Designing a minibinder against NAD(P)H-dependent oxidoreductase subunit E

The target is NAD(P)H-dependent oxidoreductase subunit E from Eubacteriales, or possibly one domain of it.

Target sequence: MDQNTLHERFAEAAEYYAGRKGSRPTLEQEDTVALLRETQEIYGHIPPQALETISVCTGYKVPLLEKLIRLYPSLKLGAAAHEIVVCSGGRCGAKNAALMDRLKKGLAQLPEGTAVLRTQNCFKQCGKGPNIQVDGTLWNGCDAAAVDRILEMLRPKKG

Starting minibinder, 65 residues: SMMAIYRQMVDAMRDPSKRGQKERAKGIIRRYRLSEADVMALGFMAMDNGNPALALVILVAADEN

Folding the sequences together gives this model.
């Protein structure tokens, strides 16, 4: 199943549980755990970047969600060392697809768990695109050389 | 002892309101100056005893302290 389908399933689940929370400050515990389990069913583990969306949906802060996951033996927080987010919107659509493909191919050459790769529609700097976020740091005006530099930064150094 | 503190946490759940349960748990955390490791140990004890509701109350109370 491709990543866009997985992200759509996650967004649908998150929207459903946000609706169940309604105007209350926090979602019921049973529903919060259910969302965490659905997230794991969708991705195979709970991606660290999913916790920000889950936090908004449930009203629990990310550090609390991390502790809650630790309490449930059946839940596995993802172990990716890095997160790469590619802007999928705006005038840069075709360039973003090419950069995404280059990132996927480069990450396949790196150890499993080096980074997770996902897309996001708006970084609030769409006019400066193509935009790529690496571990929360935004790279504007990215091209193939920028992608190669990002991949080199993630490459484990071997002595 | 950690078991004595855990029993006080269990007793906090006797409060009929979720707010009251949380406030009692916060008081226990402050009284005994519980570390993050202590909080997690109490959370695991609650899970081991089949009380996930108490585990969440402990985590929320610690997060608000």
């Amino acid at each position: 199943m491709d990543q866009n389908t997985l992200h759509e399933r996650f967004a649908e689940a998150a929207e459903y549980y946000a609706g169940r929370k309604g105007s209350r400050p926090t979602l019921e515990q049973e529903d919060t755990v259910a969302l965490l389990r659905e997230t794991q069913e969708i991705y195979g583990h709970i991606p660290p970047q999913a916790l920000e969306t889950i936090s908004v949906c449930t009203g629990y802060k990310v550090p609390l969600l991390e502790k809650l996951i630790r309490l449930y033996p059946s839940l596995k927080l993802g172990a990716a060392a890095h997160e790469i987010v590619v802007c999928s919107g705006g005038r840069c659509g075709a360039k973003n697809a090419a950069l995404m493909d280059r990132l996927k191919k480069g990450l396949a050459q790196l150890p499993e768990g080096t980074a997770v790769l996902r897309t996001q529609n708006c970084f609030k700097q769409c006019g400066k695109g193509p935009n790529i976020q690496v571990d929360g740091t935004l790279w504007n005006g990215c091209d193939a050389a920028a992608v190669d530099r990002i991949l080199e930064m993630l490459r484990p150094k071997k002595g | 002892s950690m078991m004595a503190i855990y029993r006080q946490m269990v007793d906090a759940m006797r409060d009929p309101s979720k707010r009251g349960q949380k406030e009692r748990a916060k008081g226990i955390i402050r009284r005994y100056r519980l570390s993050e490791a202590d909080v997690m140990a109490l959370g695991f004890m609650a899970m081991d005893n089949g009380n996930p509701a108490l585990a969440l109350v402990i985590l929320v109370a610690a997060d608000e302290n």

The site centers on a helical stretch of the target where hydrophobic L64, L68 and L71 lie beside positively charged K67 and R70. Target Q29, also helical, and loop residues E28, Y60, K61 and Y72 complete it. The binder meets this surface mainly with helices 3 and 4.

All structures here are modeled, so read every effect on binding as a prediction, not a measurement. Mutations are always in the binder, and each mutant is made from and compared with the running best, initially the starting design.

Q: Does the E36V, L59N mutant still hold onto the target as well as before?

A: No, it is predicted to hold on far less well. Binder E36, in helix 3, forms a salt bridge with target K67, while L59, in helix 4, nestles against target L64, K67, L68 and L71. The mutant has no reliable bound structure, plausibly because valine cannot pair charges and asparagine is too polar for the leucines.

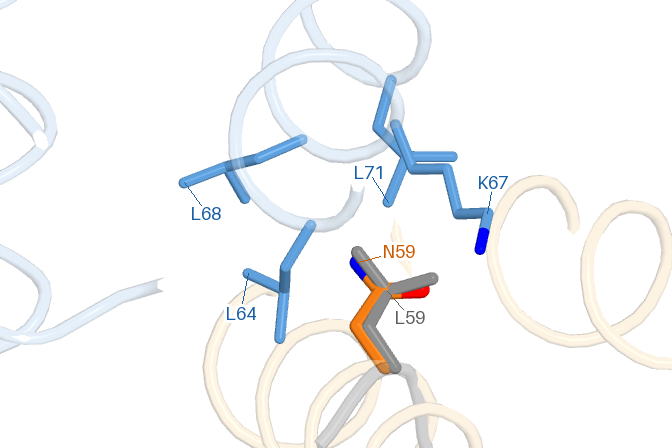
L59N laid onto the earlier pose, with the old side chain gray, the new one orange, and target L64, K67, L68 and L71 blue. The close-ups each come from a single predicted structure, whose polar contacts are dashed; some don't hold up in repeat predictions, and the text doesn't count them.

Q: Do P52A and L56A strengthen binding to the target?

A: No, predicted binding gets much weaker. In helix 4, P52 makes a backbone hydrogen bond to target Q29, and L56 rests against target Q29 and Y60. The mutant cannot be placed with confidence. Alanines may both loosen the backbone that proline constrains and leave a gap where leucine sits.

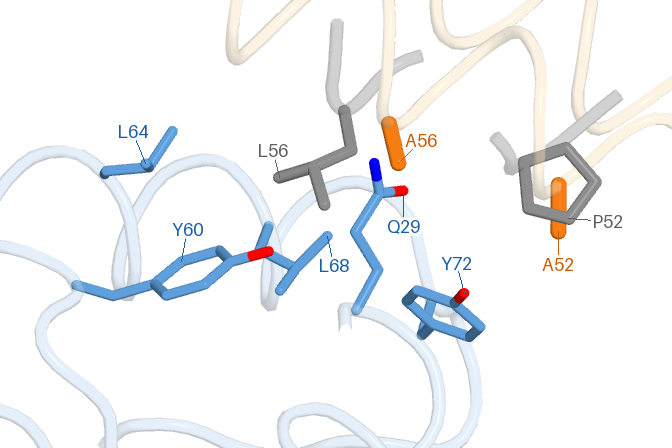
L56A and P52A near target Q29, Y60, L64, L68 and Y72.

Q: Would M40I, L56V and D63N be a step backward for this binder?

A: Yes, modeled binding worsens sharply. M40, in helix 3, lies across target K67, R70 and L71, while in helix 4, L56 meets target Q29 and Y60, and D63 meets target L64. No convincing complex emerges. Isoleucine and valine branch close to the backbone and may lack the necessary reach.

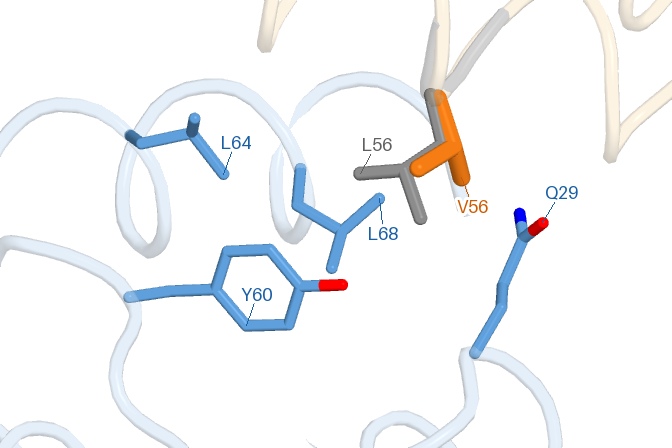
L56V overlaid on the earlier pose, with target Q29, Y60, L64 and L68.

Q: With M40P and L59E, does the binder hold on as well as before?

A: No, its computed hold is far weaker. Both original side chains lean on target K67 and L71, and the mutant finds no dependable position. Proline tends to break helices, and glutamate brings a charge toward the target's leucines, so either could be responsible.

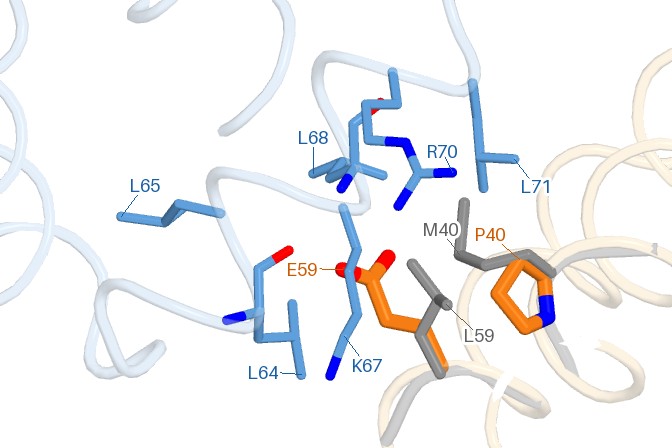
L59E and M40P on the earlier pose, with target L64, K67, L68, R70 and L71.

Q: Do G43T and P52S tighten binding?

A: No, binding is predicted to be much weaker. G43, in helix 3, only grazes target L71, and P52 supplies the backbone hydrogen bond to target Q29. Threonine might crowd the interface and serine might relax the backbone, though the mutant's placement is too uncertain to tell.

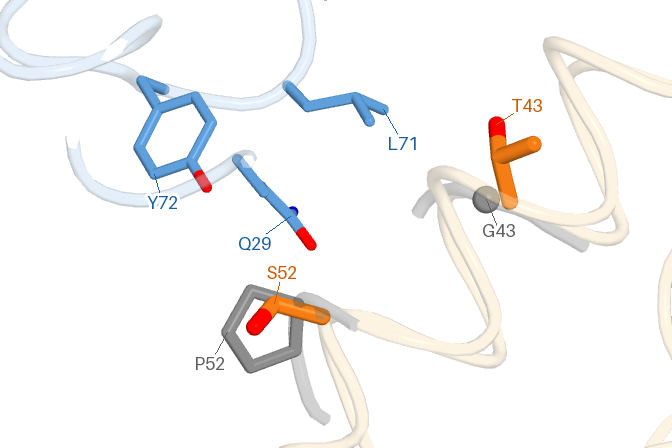
P52S and G43T beside target Q29, L71 and Y72.

Q: Would A53M and L59F set the binder back?

A: Yes, predicted binding falls steeply. A53, in helix 4, just brushes target Q29, whereas L59 sits among the target's leucines. Both replacements are hydrophobic but larger, and no trustworthy complex results, suggesting that shape matters as well as oiliness.

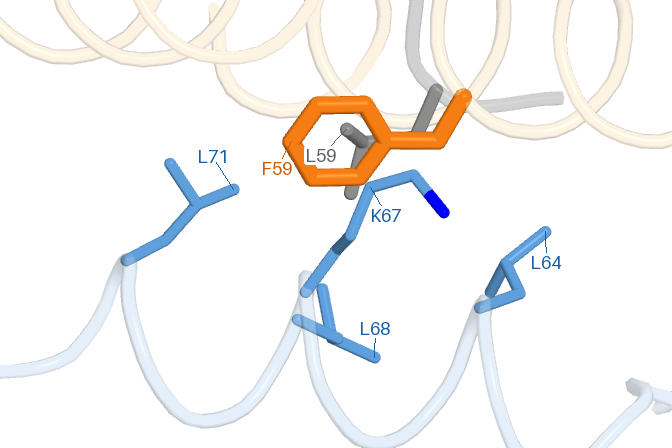
L59F among target L64, K67, L68 and L71.

Q: Does the K18N, E36W, G43Q mutant keep its grip?

A: No, its modeled grip is far poorer. K18, in helix 2, forms a salt bridge with target E28, as E36 does with target K67. Both binder charges disappear, and glutamine adds bulk beside target L71. Any of these could explain why the mutant has no clear binding position.

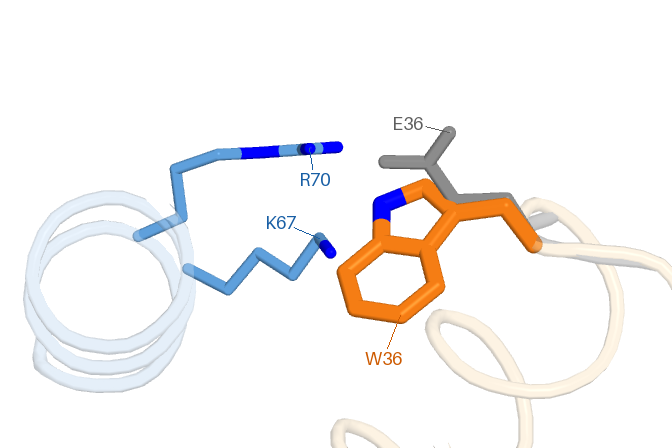
E36W superimposed on the earlier pose, next to target K67 and R70.

Q: Do E36K, M47W and A53K strengthen binding?

A: No, computed binding weakens greatly. M47, in helix 3, lies against target L71 and Y72, where rigid tryptophan may fit poorly. E36K puts a like charge opposite target K67, and A53K adds a long side chain near target Q29. The mutant's own contacts remain unresolved.

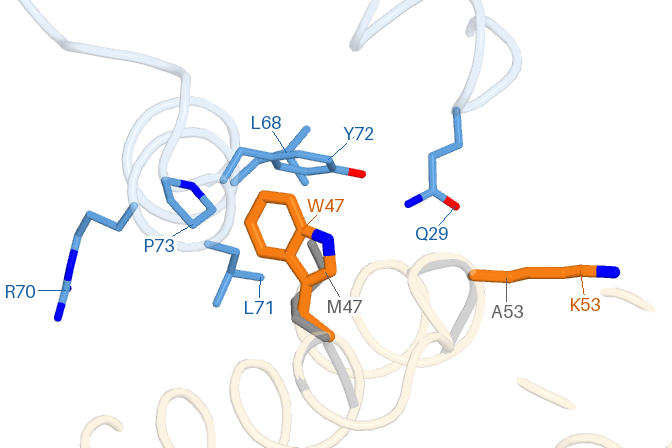
M47W and A53K on the earlier pose, with target Q29, L68, R70, L71, Y72 and P73.

Q: Would E36A, M47R and L56R be a step backward?

A: Yes, a large one in predicted binding. Alanine cannot bridge to target K67, and arginines replace the hydrophobic side chains that meet target L71, Y72, Q29 and Y60. Burying charges is costly, which may be why no credible bound arrangement appears.

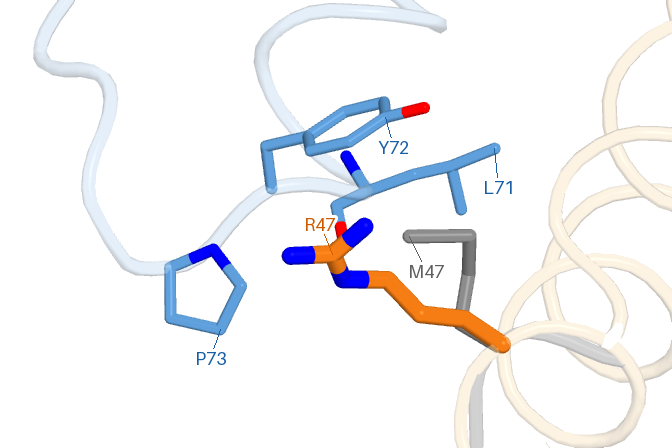
M47R placed on the earlier pose, near target L71, Y72 and P73.

Q: Does the M40K, A53V mutant hold on as well as the running best?

A: No, it is expected to hold on much less well. M40 touches target K67, R70 and L71, so a lysine there would face positive neighbors, while A53 has only a glancing contact with target Q29. Repulsion is a reasonable guess, with no firm model of the complex to confirm it.

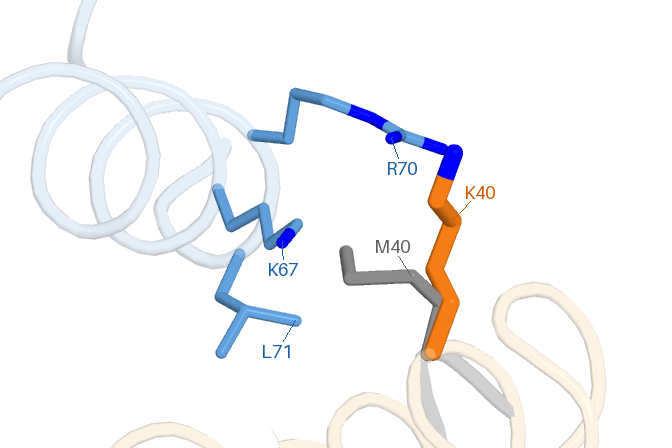
M40K overlaid on the earlier pose, facing target K67, R70 and L71.

Q: Do M40F, M47D and D63E improve binding?

A: No, modeled binding is far weaker. A rigid ring replaces flexible M40 beside target K67, R70 and L71, a short acid replaces M47 beside target L71 and Y72, and the acid at target L64 lengthens. The mutant does not settle convincingly, perhaps because it covers target L71 poorly.

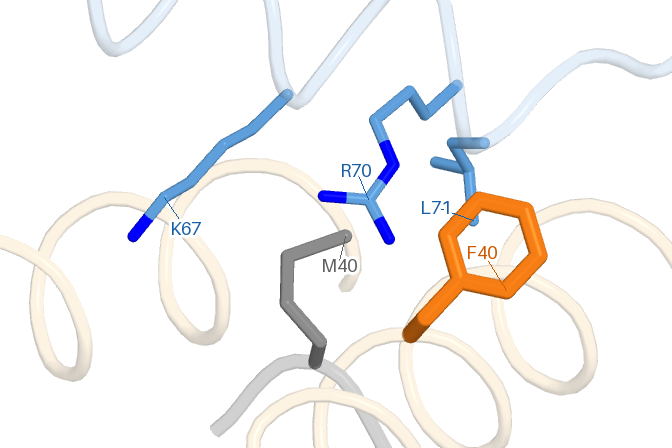
M40F beside target K67, R70 and L71.

Q: Would M47N, A53F and L59I cost the binder ground?

A: Yes, predicted binding worsens greatly. Asparagine offers target L71 and Y72 less hydrophobic surface than methionine, phenylalanine adds bulk near target Q29, and isoleucine reshapes the contact with the target's leucines. The bound structure is uncertain, and the conservative L59I cannot be judged separately.

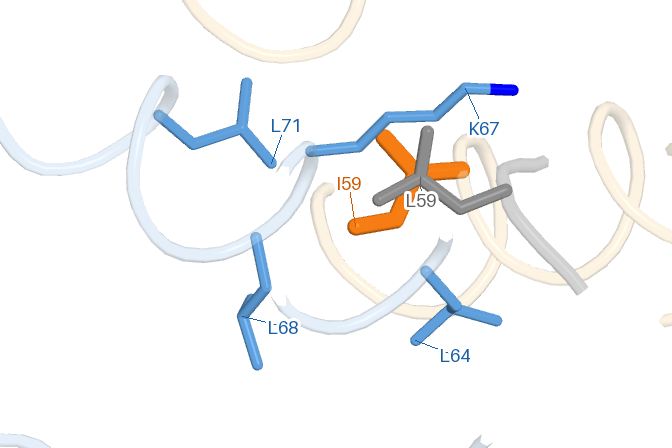
L59I with target L64, K67, L68 and L71.

Q: Does the K18F, A53V mutant still hold on as well?

A: No, it is predicted to hold on less well. The salt bridge to target E28 is gone and F18 finds no lasting partner, while V53 skims target Q29 as alanine does. The lost charge pair is the likelier cause, although the mutations are not tested apart.

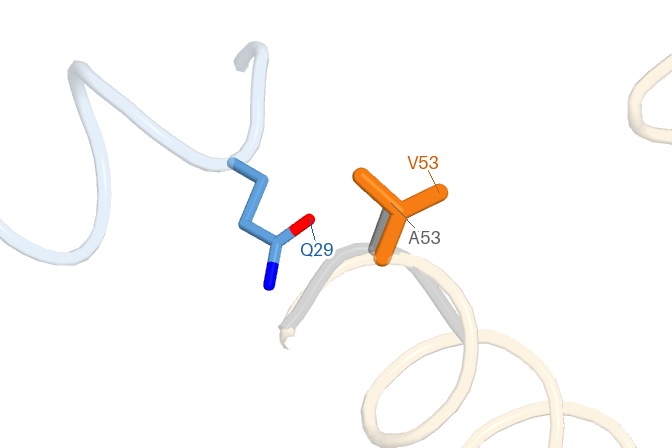
A53V next to target Q29.

Q: Do E36R, L56E and L59F strengthen binding?

A: No, computed binding gets much weaker. Arginine may repel target K67, which E36 attracts. Glutamate replaces leucine's hydrophobic contact with target Q29 and Y60, and phenylalanine may crowd the target's leucines. These remain inferences, since the mutant cannot be positioned reliably.

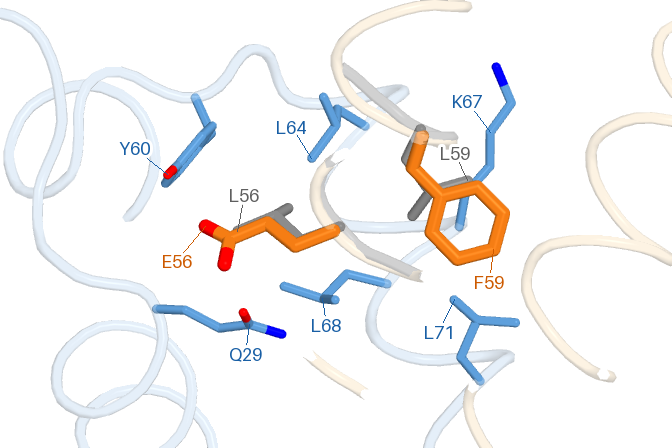
L59F and L56E on the earlier pose, with target Q29, Y60, L64, K67, L68 and L71.

Q: Would D11E and L56F be a step backward?

A: No, they are a predicted step forward, and this mutant becomes the running best. F56 keeps leucine's contacts with target Q29 and Y60 and also reaches target L68, although binder L59 loses touch with target L64. Position 11, in helix 1, makes no stable target contact before or after. The larger ring probably fills the hydrophobic surface better, but a contribution from D11E cannot be excluded. Both mutations carry forward.

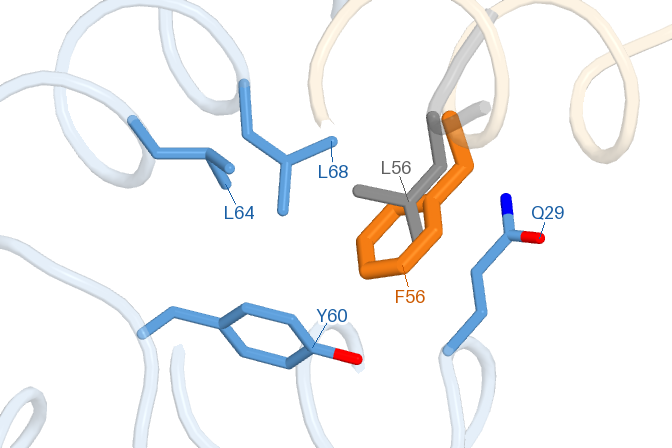
L56F with target Q29, Y60, L64 and L68.

Q: With F44R, A55M and N65Q added, does the binder hold on as well as before?

A: Yes, about as well in the prediction, so the running best stays unchanged. In helix 3, F44 contacts target R70 and L71, whereas R44 keeps only target L71. In helix 4, A55 hardly reaches target L71, but M55 spreads over target L68, L71 and Y72. Binder F56 also picks up target T32, and loop position 65 has no consistent target contact either way. Gains and losses may cancel.

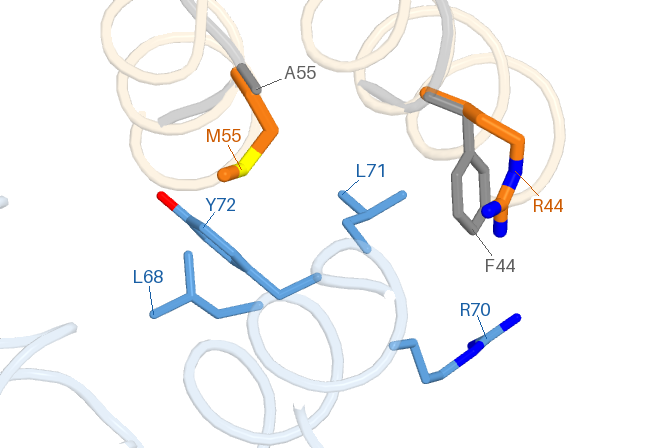
F44R and A55M near target L68, R70, L71 and Y72.

Q: Do A4D, F44R and A55M strengthen binding?

A: Yes, they strengthen predicted binding, and all three join the running best. Again R44 gives up target R70 while keeping target L71, and M55 extends across target L68, L71 and Y72, a surface suited to its flexible, nonpolar chain. Position 4, in helix 1, has no persistent target contact as alanine or aspartate. This mutant differs from the previous one only in having A4D instead of N65Q, and the contacts do not explain why it fares better.

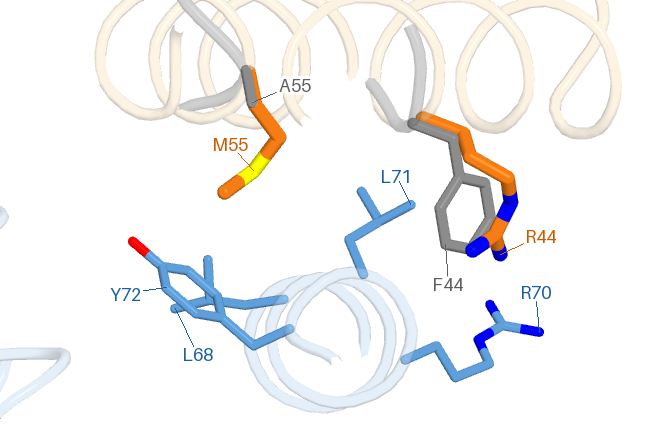
F44R and A55M alongside target L68, R70, L71 and Y72.

Q: Would A53S and L59Q set this binder back?

A: Yes, modeled binding worsens severely. A53 is marginal at target Q29, but L59 occupies the middle of the target's leucine patch. No well-defined complex emerges, possibly because glutamine's polar amide finds few hydrogen-bond partners there.

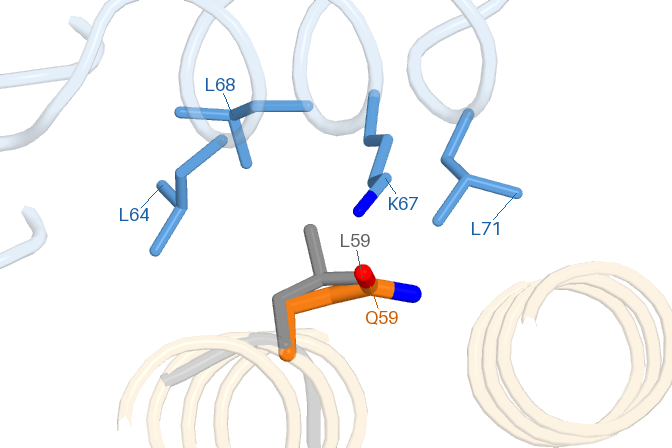
L59Q laid onto the earlier pose, among target L64, K67, L68 and L71.

Q: Does the K18Y, R44Q, D63K mutant keep its hold?

A: No, its predicted hold is far weaker. Tyrosine cannot replace the salt bridge to target E28, glutamine shortens the side chain at target L71, and D63K reverses a charge beside target L64. With the mutant's placement in doubt, their separate effects are unknown.

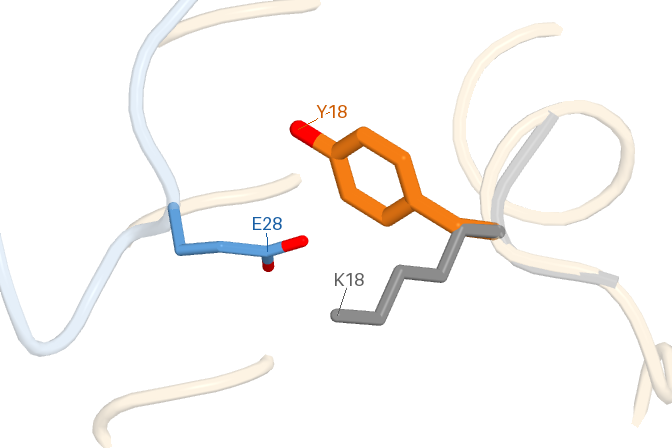
K18Y overlaid on the earlier pose, near target E28.

The overall best design carries A4D, D11E, F44R, A55M and L56F. It is predicted to bind far better than the starting design, and its interface is modeled with confidence.

Final sequence: SMMDIYRQMVEAMRDPSKRGQKERAKGIIRRYRLSEADVMALGRMAMDNGNPALMFVILVAADEN

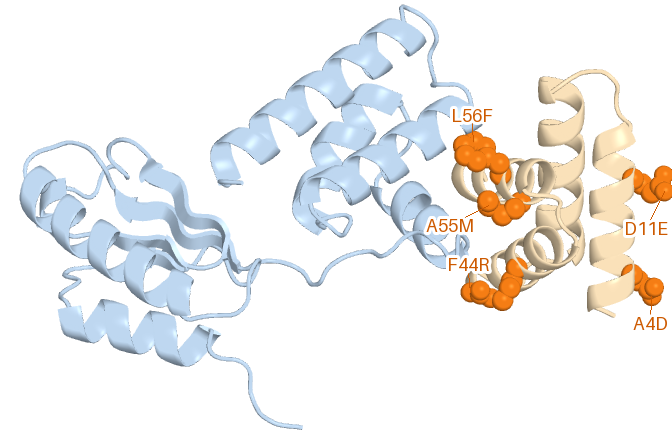
The whole final complex, with the target pale blue, the binder pale orange and the side chains that differ from the start as orange spheres.

The predictions favor a binder that covers the target's leucines and nearby tyrosines with well-fitted hydrophobic side chains. On helix 4, that means leucine at 59 against target L64, K67, L68 and L71, phenylalanine at 56 against target Q29, Y60 and L68, and methionine at 55 across target L68, L71 and Y72. On helix 3, flexible M40 covers target K67, R70 and L71, M47 meets target Y72, and position 44 can touch target L71 with either arginine or phenylalanine. F56 and M55 arrive with other mutations, so their individual value is inferred.

Around this core, the favored design keeps positive K18 opposite target E28, negative E36 opposite target K67, the P52 backbone hydrogen bond to target Q29, D63 against target L64, and small residues at binder positions 43 and 53. Because the mutations come in groups, the warnings are tentative. The predictions argue against giving up either salt bridge, putting polar or charged side chains at binder positions 40, 47, 56 or 59, shrinking position 56, placing proline within helix 3, or exchanging L59 even for another hydrophobic residue.